Nanobody variants against a bacterial winged helix DNA-binding domain-containing protein

The target, a winged helix DNA-binding domain-containing protein: MADNPTNTTPGRQPPPPAASFPAELDRLIHERIRLGIVSALAAAGRLSFNDLKALLGTSDGNLSVHARKLEEAGYLTTFKSFDDRTPRTEYELTPSGRDALSTYLDQMEQIIRLARPS

The starting nanobody binder, numbered sequentially along its chain: QVQLVESGGGLVQAGGSLRLSCAASRRTFVIKQMAWFRQAPGKEREFVAKIDWADGSTTYGDSVKGRFTISRDKGKNTVYLQMDSLKPEDTAVYYCAAAVQERRGGILVSDIYWGQGTQVTVSS

In silico complex, binder last:
């Protein structure tokens, strides 16, 4: 057999344990616009459609599609009302959405720590 | 959830009158306001009139003030729009809207429901 004996480098560090890697990232939150939505709401509490659109620099249609996906998953609550003569849509995170974001951020922090050893 | 059924649209000559009505289905929600909006082809939706459900106070769009009258029948959950002195510029699809409050999972939420619209055509 032509296999070499062990190529020894004494004192090799083992890789981190598999249990230190985070579980699968939430695919609803792991998207540029949706992460922006939930992060902005976590910081501000309640924001209007127009506030989010301006903050995220996106179109009406794109924001509407992404906000709907988060709402259908139970991460957002939507409030619609008349602001004087104009319909107005506002959003808040649900407790489920806030928990999902917190879990996502914890997982992302772990990934960052592994990629940026101190 | 809420079903809004508009009626009363049609074709009318300039200077004529039409009366629109919109009945809201009964649900566990509380109606706060009802309103009329309109949309002509290629234009943005325009506010027409709004009525507060509890006290009956009204608001009108500038282009219809003095010609249109919104009213309500609380017992029938119905809003009306009396349109007088109609102009060709009033030609549009007219939409009924209801602003409501209800509880979902113990949280008080607000929502707006829209009818499918009724066509009003004013010929010269």
């Amino acid at each position: 057999m032509a296999d070499n004996p062990t190529n020894t480098t004494p004192g090799r560090q083992p890789p981190p344990p598999a249990a230190s890697f985070p579980a699968e990232l939430d695919r609803l939150i792991h998207e540029r616009i949706r992460l922006g939505i939930v992060s902005a709401l976590a910081a501000a509490g309640r924001l209007s459609f127009n506030d989010l659109k301006a903050l995220l620099g996106t179109s009406d249609g794109n924001l509407s599609v992404h906000a709907r996906k988060l709402e259908e998953a139970g991460y957002l609550t939507t409030f619609k009302s008349f602001d004087d003569r104009t319909p107005r849509t506002e959003y808040e995170l649900t407790p489920s959405g806030r928990d999902a974001l917190s879990t996502y951020l914890d997982q992302m922090e772990q990934i960052i720590r592994l990629a940026r050893p101190s | 959830q809420v079903q809004l059924v508009e009626s009363g649209g049609g074709l009318v000559q300039a200077g004529g009158s039409l009366r629109l009505s919109c009945a809201a289905s009964r649900r566990t929600f509380v109606i706060k306001q009802m309103a009329w909006f309109r949309q002509a082809p290629g234009k943005e939706r325009e506010f027409v009139a709004k009525i507060d459900w509890a006290d009956g106070s009204t608001t009108y769009g500038d282009s219809v003030k003095g010609r249109f009258t919104i009213s309500r029948d609380k017992g029938k959950n119905t809003v009306y729009l009396q349109m007088d002195s109609l102009k060709p510029e009033d030609t549009a699809v007219y939409y009924c809207a209801a602003a409501v409050q209800e509880r979902r999972g113990g949280i008080l939420v607000s929502d707006i429901y829209w009818g499918q619209g009724t066509q009003v055509t004013v010929s010269s």

All structures and changes in binding described here are computed predictions, not laboratory measurements.

1. V30G/I107N/V109G comes out ahead of the starting design in the prediction and becomes the incumbent, the design on which further substitutions are made. In the binder's CDR3, N107 rests against target T94, where isoleucine had no steady partner. G109 gives up valine's packing on target F79 and only grazes the T77 to F79 strand, while G30 in CDR1 makes no lasting contact. Binder Q33 gains a hydrogen bond to the backbone of target F82, binder A97 packs against that residue, and the backbone of binder L108 bonds to target T77, although binder W114 leaves target P87. Glycine may let CDR3 settle along the strand, but its contribution is not isolated.

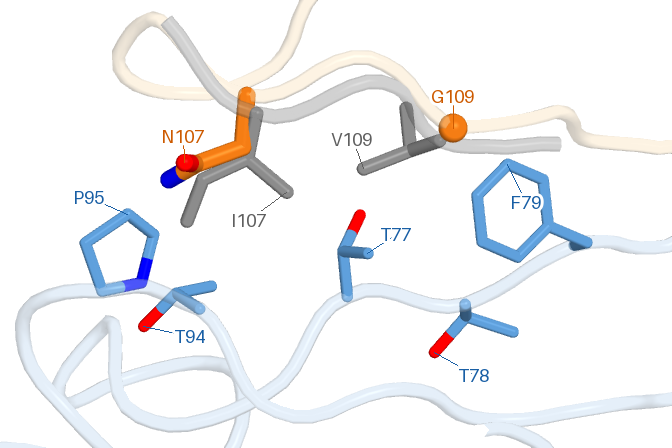
I107N/V109G near target T77, T78, F79 and T94, with the old binder laid onto the new pose, old side chains in gray, new ones in orange and target residues in blue. Each close-up shows one of several predicted models, with close polar atoms joined by dashes; the description keeps to bonds found in a majority of the models.

2. A97L/N107F/G109I is predicted to diminish binding sharply, and no reliable complex emerges. In the incumbent, these CDR3 positions meet target F82, T94 and the T77 to F79 strand, respectively. Each substitution adds hydrophobic bulk, so crowding is a plausible cause.

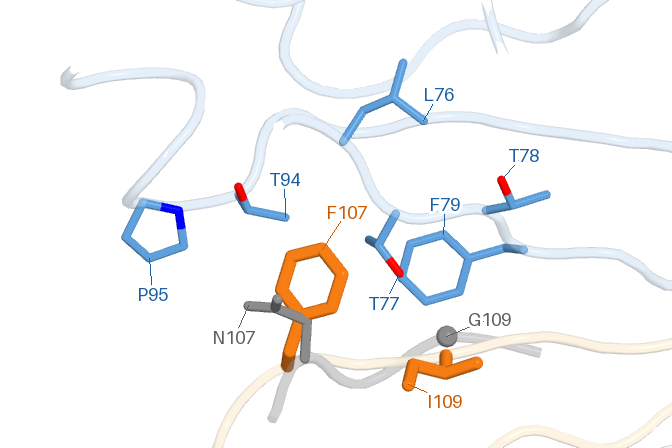
N107F/G109I laid onto the incumbent's pose, beside target T77, T78, F79 and T94.

3. T59H/R104G/L108G comes out behind the incumbent in the prediction. H59 in CDR2 lies against target D84, which threonine only brushed. However, G104 forfeits arginine's salt bridge to target E71, and G108 no longer makes the backbone hydrogen bond to target T77. Binder K50 also loses its bond to the backbone of target D84, and binder N107 leaves target T94. The new packing apparently cannot offset these losses.

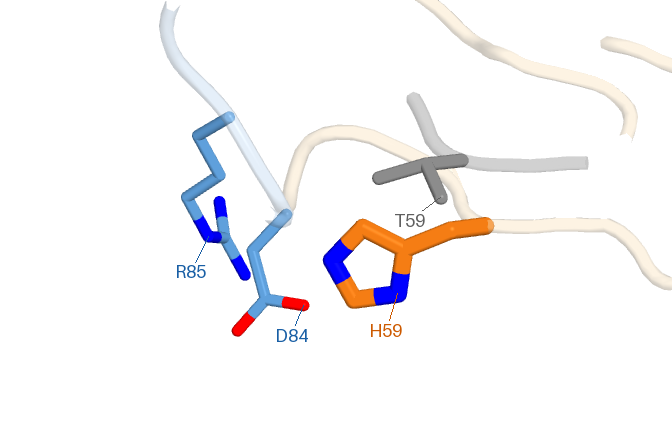
T59H beside target D84 and R85.

4. With Q33H/S110A, the prediction puts the variant far behind and cannot place it with confidence. In the incumbent, Q33 both packs against target F82 and bonds to its backbone. Binder S110 pairs backbone to backbone with target T78 and K80, while its hydroxyl bonds to the K80 backbone. Alanine lacks that hydroxyl and histidine has a different geometry from glutamine, so either could disturb recognition of this strand.

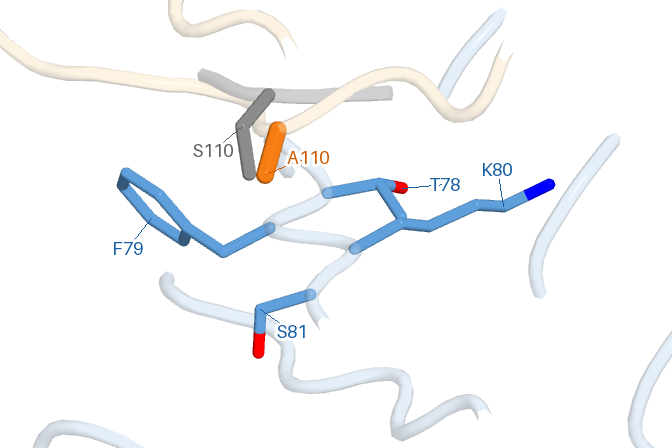
S110A laid onto the incumbent's pose, along target T78, F79, K80 and S81.

5. T59I/R104D/L108D is predicted to diminish binding. Binder I59 gains packing against target D84, but the salt bridge to target E71, the hydrogen bond to target T77 and the contact of binder N107 with target T94 all disappear. Aspartate at 104 carries the wrong charge to partner a glutamate. Since glycine there also accompanies a setback, losing arginine is a simpler explanation than repulsion, though positions 59 and 108 change in both variants too.

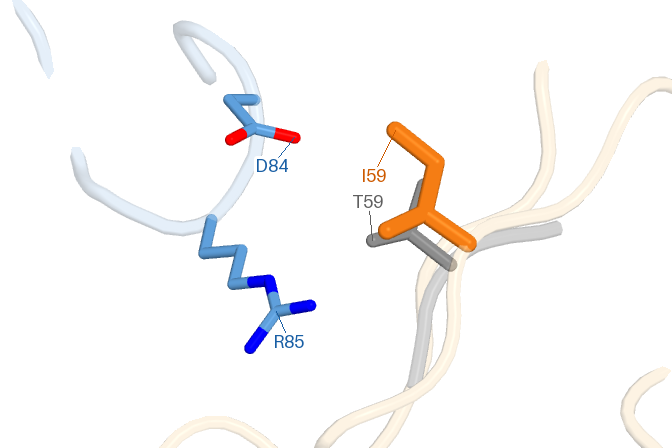
T59I beside target D84 and R85.

6. K32L/R103L is predicted to boost binding, and both substitutions join the incumbent. Neither position, in CDR1 and CDR3 respectively, touches the target steadily before or after. The only new contact is between binder A99 and target S81. Replacing two positive side chains with leucines may alter the loops' shape or electrostatics, but the contacts do not really explain the gain.

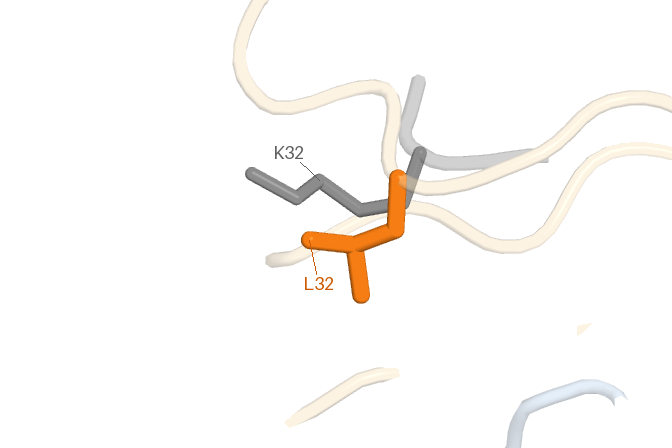
K32L, with no target residue close enough to be drawn.

7. D52E/Q101R/D111Q comes out ahead in the prediction and takes over as the incumbent. Binder positions 52 in CDR2 and 101 in CDR3 remain without steady partners. Neutral Q111 gives up aspartate's salt bridge to target K80 and merely skims target E71, T78 and K80. Binder N107 adds packing against target T77, while binder L108 loses its bond to that residue and binder A99 leaves target S81. These contacts offer no clear reason for the gain, but suggest that the lost interactions are dispensable.

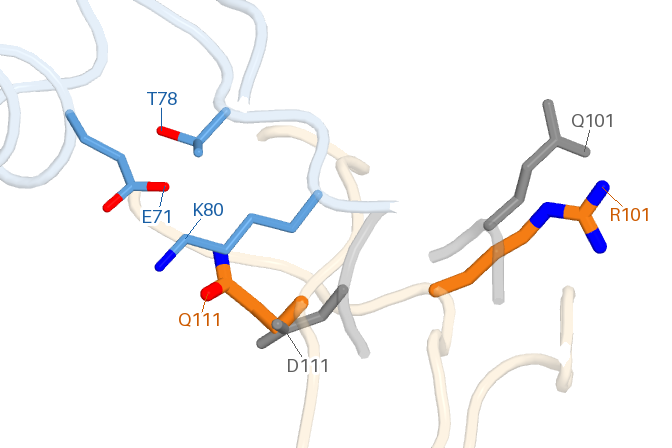
Q101R/D111Q with target E71, T78 and K80.

8. Predicted binding diminishes greatly with A35R/R104K/Q111M, which yields no trustworthy pose. The incumbent's small A35 sits against target F82, where a long, charged arginine probably has little room. Lysine at 104 keeps the charge that pairs with target E71, and methionine replaces a glutamine with only slight contact. A35R is thus the likeliest cause on chemical grounds, although it is not tested alone.

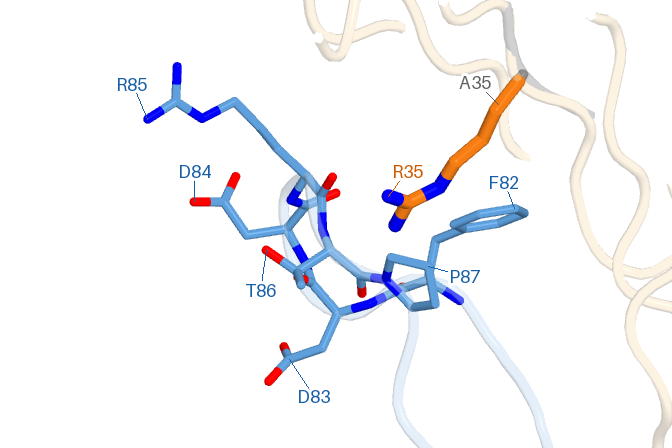
A35R laid onto the incumbent's pose, near target residues F82 to P87.

9. T59R/G109S/S110R comes out far behind in the prediction. Binder R59 finds no steady partner, and S109 only brushes target E71 and T78. Binder R110 keeps the backbone pairing and lies against target F79 and K80, but serine's side-chain hydrogen bond is gone. Although binder N107 gains a bond to the backbone of target G74, binder Q33 and K50 lose theirs to target F82 and D84, and binder I112 leaves target P87. Extra packing along the strand seems to come at the expense of the fit around F82.

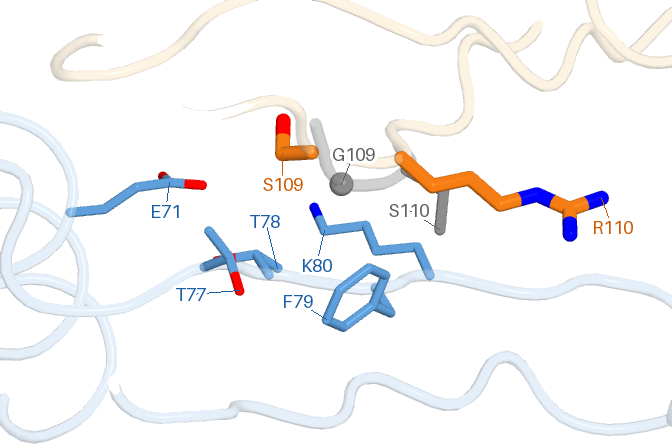
G109S/S110R with target E71 and residues T77 to K80.

10. Q33N/R104G/I112V is predicted to diminish binding severely, leaving the binder's placement uncertain. The incumbent's I112, in CDR3, nestles against target K80, S81, F82 and P87, and valine would fill less of that space. Asparagine at 33 may be too short to reach the backbone of target F82, while glycine at 104 cannot form the salt bridge to target E71. Any of these shortenings could contribute.

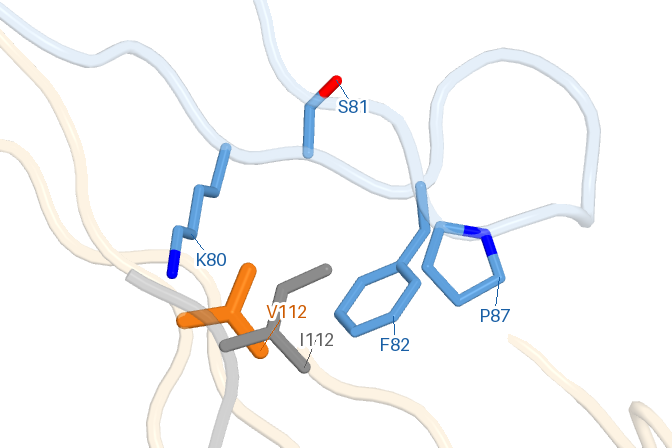
I112V beside target K80, S81, F82 and P87.

11. The prediction places A35R/A98V/A99T far behind, without a dependable pose. In the incumbent, A35 and A99 lie against target F82 and A98 just reaches it. Enlarging all three probably takes away the space that the phenylalanine ring occupies. That reading also fits variant 8, which shares A35R.

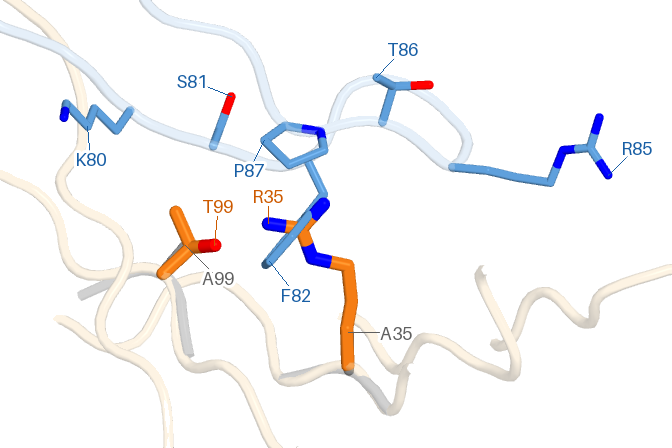
A35R/A99T laid onto the incumbent's pose, near target K80, S81, F82 and P87.

12. K50I/A97M/I112N also comes out far behind in the prediction, with no convincing complex. All three original side chains touch target F82. Isoleucine at 50 in CDR2 cannot make lysine's hydrogen bond to the backbone of target D84, methionine at 97 adds bulk, and asparagine at 112 puts a polar group where a hydrocarbon packed. Both the shape and the chemistry of the pocket are likely to suffer.

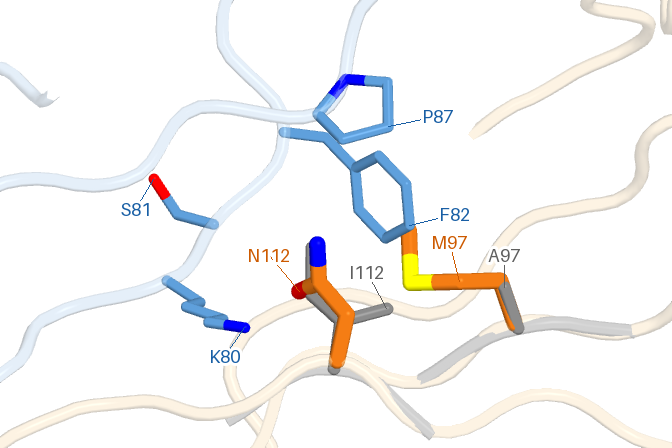
A97M/I112N laid onto the incumbent's pose, with target K80, S81, F82 and P87.

13. For Q33F/K50M/I112L, predicted binding is much diminished and no clear pose is found. The incumbent's Q33 and K50 combine packing against target F82 with hydrogen bonds to the target backbone, which phenylalanine and methionine side chains cannot replace. Leucine at 112 keeps isoleucine's size but moves its branch. Hydrophobicity alone appears insufficient around this aromatic residue.

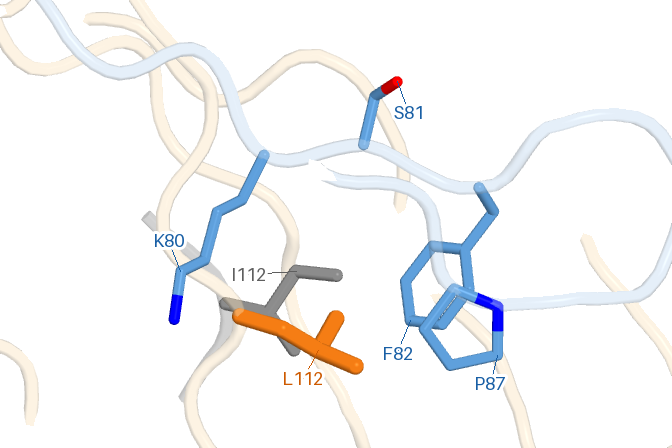
I112L laid onto the incumbent's pose, beside target K80, S81, F82 and P87.

14. N107Q/G109Q/I112Y falls far behind the incumbent in the prediction, and its position on the target is unresolved. Glutamine lengthens the side chain at 107 that meets target T77 and T94, and adds one at 109 where glycine skims the strand. Tyrosine at 112 brings a large ring to the site beside target F82 and P87. Together they may leave CDR3 too bulky to lie close.

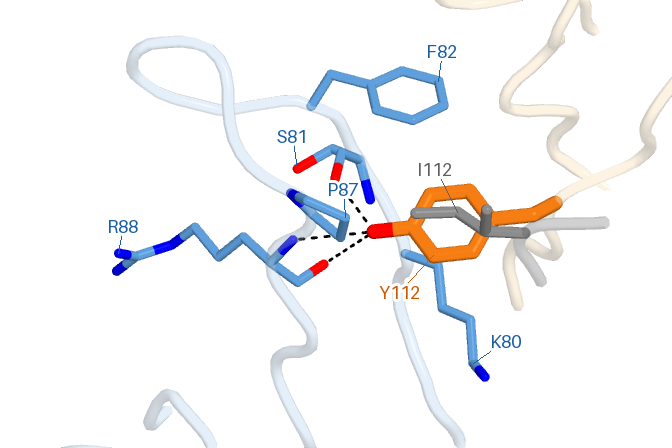
I112Y with target K80, S81, F82, P87 and R88.

15. Q33E/E102I/Q111D comes out behind in the prediction. Binder E33 retains the packing and hydrogen bond with target F82, position 102 still has no steady partner, and D111 restores the salt bridge to target K80. Framework residues F37 and W114 gain contact with target P87. Meanwhile, binder K50 shifts its hydrogen bond from the backbone of target D84 to that of F82, and binder N107 leaves target T77. The contacts do not settle the cause, though partly burying a charge at 33 could be costly.

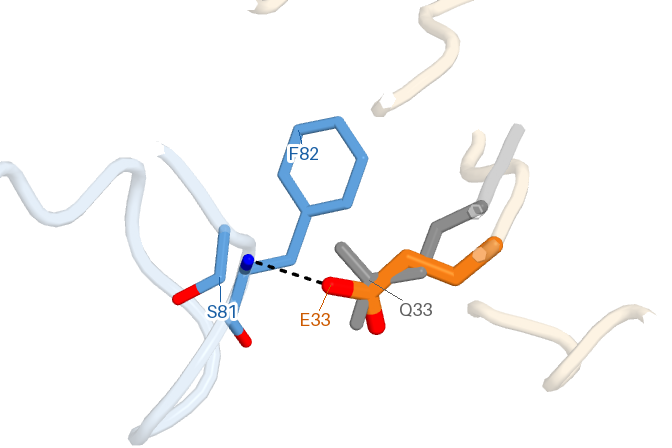
Q33E beside target S81 and F82.

16. G109Y/I112D is predicted to diminish binding steeply, and gives no reliable arrangement of the two chains. Tyrosine may crowd the target's T77 to F79 strand, which the incumbent's glycine passes closely. Aspartate replaces isoleucine's nonpolar surface against target F82 and P87 with a charge that is probably hard to bury, even with target K80 nearby.

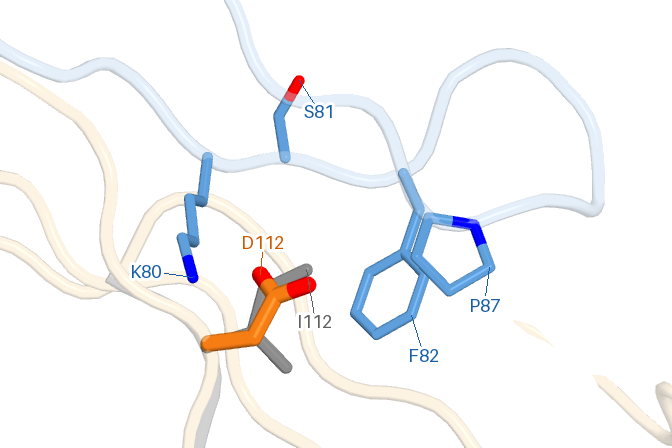
I112D laid onto the incumbent's pose, beside target K80, S81, F82 and P87.

The best design overall is variant 7, which carries V30G/K32L/D52E/Q101R/R103L/I107N/V109G/D111Q. It comes out far ahead of the starting nanobody in the prediction, and its interface is modelled with confidence.

Final sequence: QVQLVESGGGLVQAGGSLRLSCAASRRTFGILQMAWFRQAPGKEREFVAKIEWADGSTTYGDSVKGRFTISRDKGKNTVYLQMDSLKPEDTAVYYCAAAVRELRGGNLGSQIYWGQGTQVTVSS

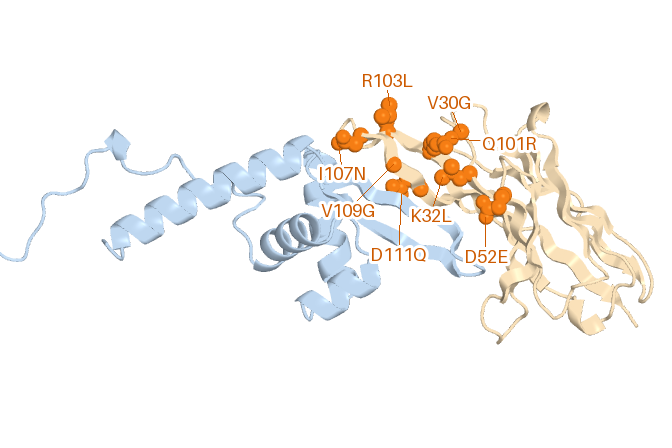
The whole final complex, with the target in pale blue, the binder in pale orange and side chains that differ from the start as orange spheres.

The predictions favor a binder that encloses target F82 and runs along the adjoining strand. Because substitutions always come in groups, the preference at each position is an inference. The binder's pocket combines small A35, A97 and A99, aromatic F37 and W114, and branched, nonpolar I112. Its Q33 and K50 supply long side chains with polar tips that bond to the target backbone. Along the strand, the predictions favor glycine at 109 and serine at 110, which bonds through both backbone and hydroxyl. At the edges, binder R104 pairs with target E71, binder N107 meets target T77 and T94, and binder F47 lies against target R85.

The predictions argue against enlarging the pocket alanines or G109, replacing I112 or S110, removing the polar tips at 33 and 50, or giving up R104. Extra packing at binder position 59 and a salt bridge from 111 both appear in variants that come out behind, so neither seems worth pursuing at the expense of the fit around target F82 and its strand.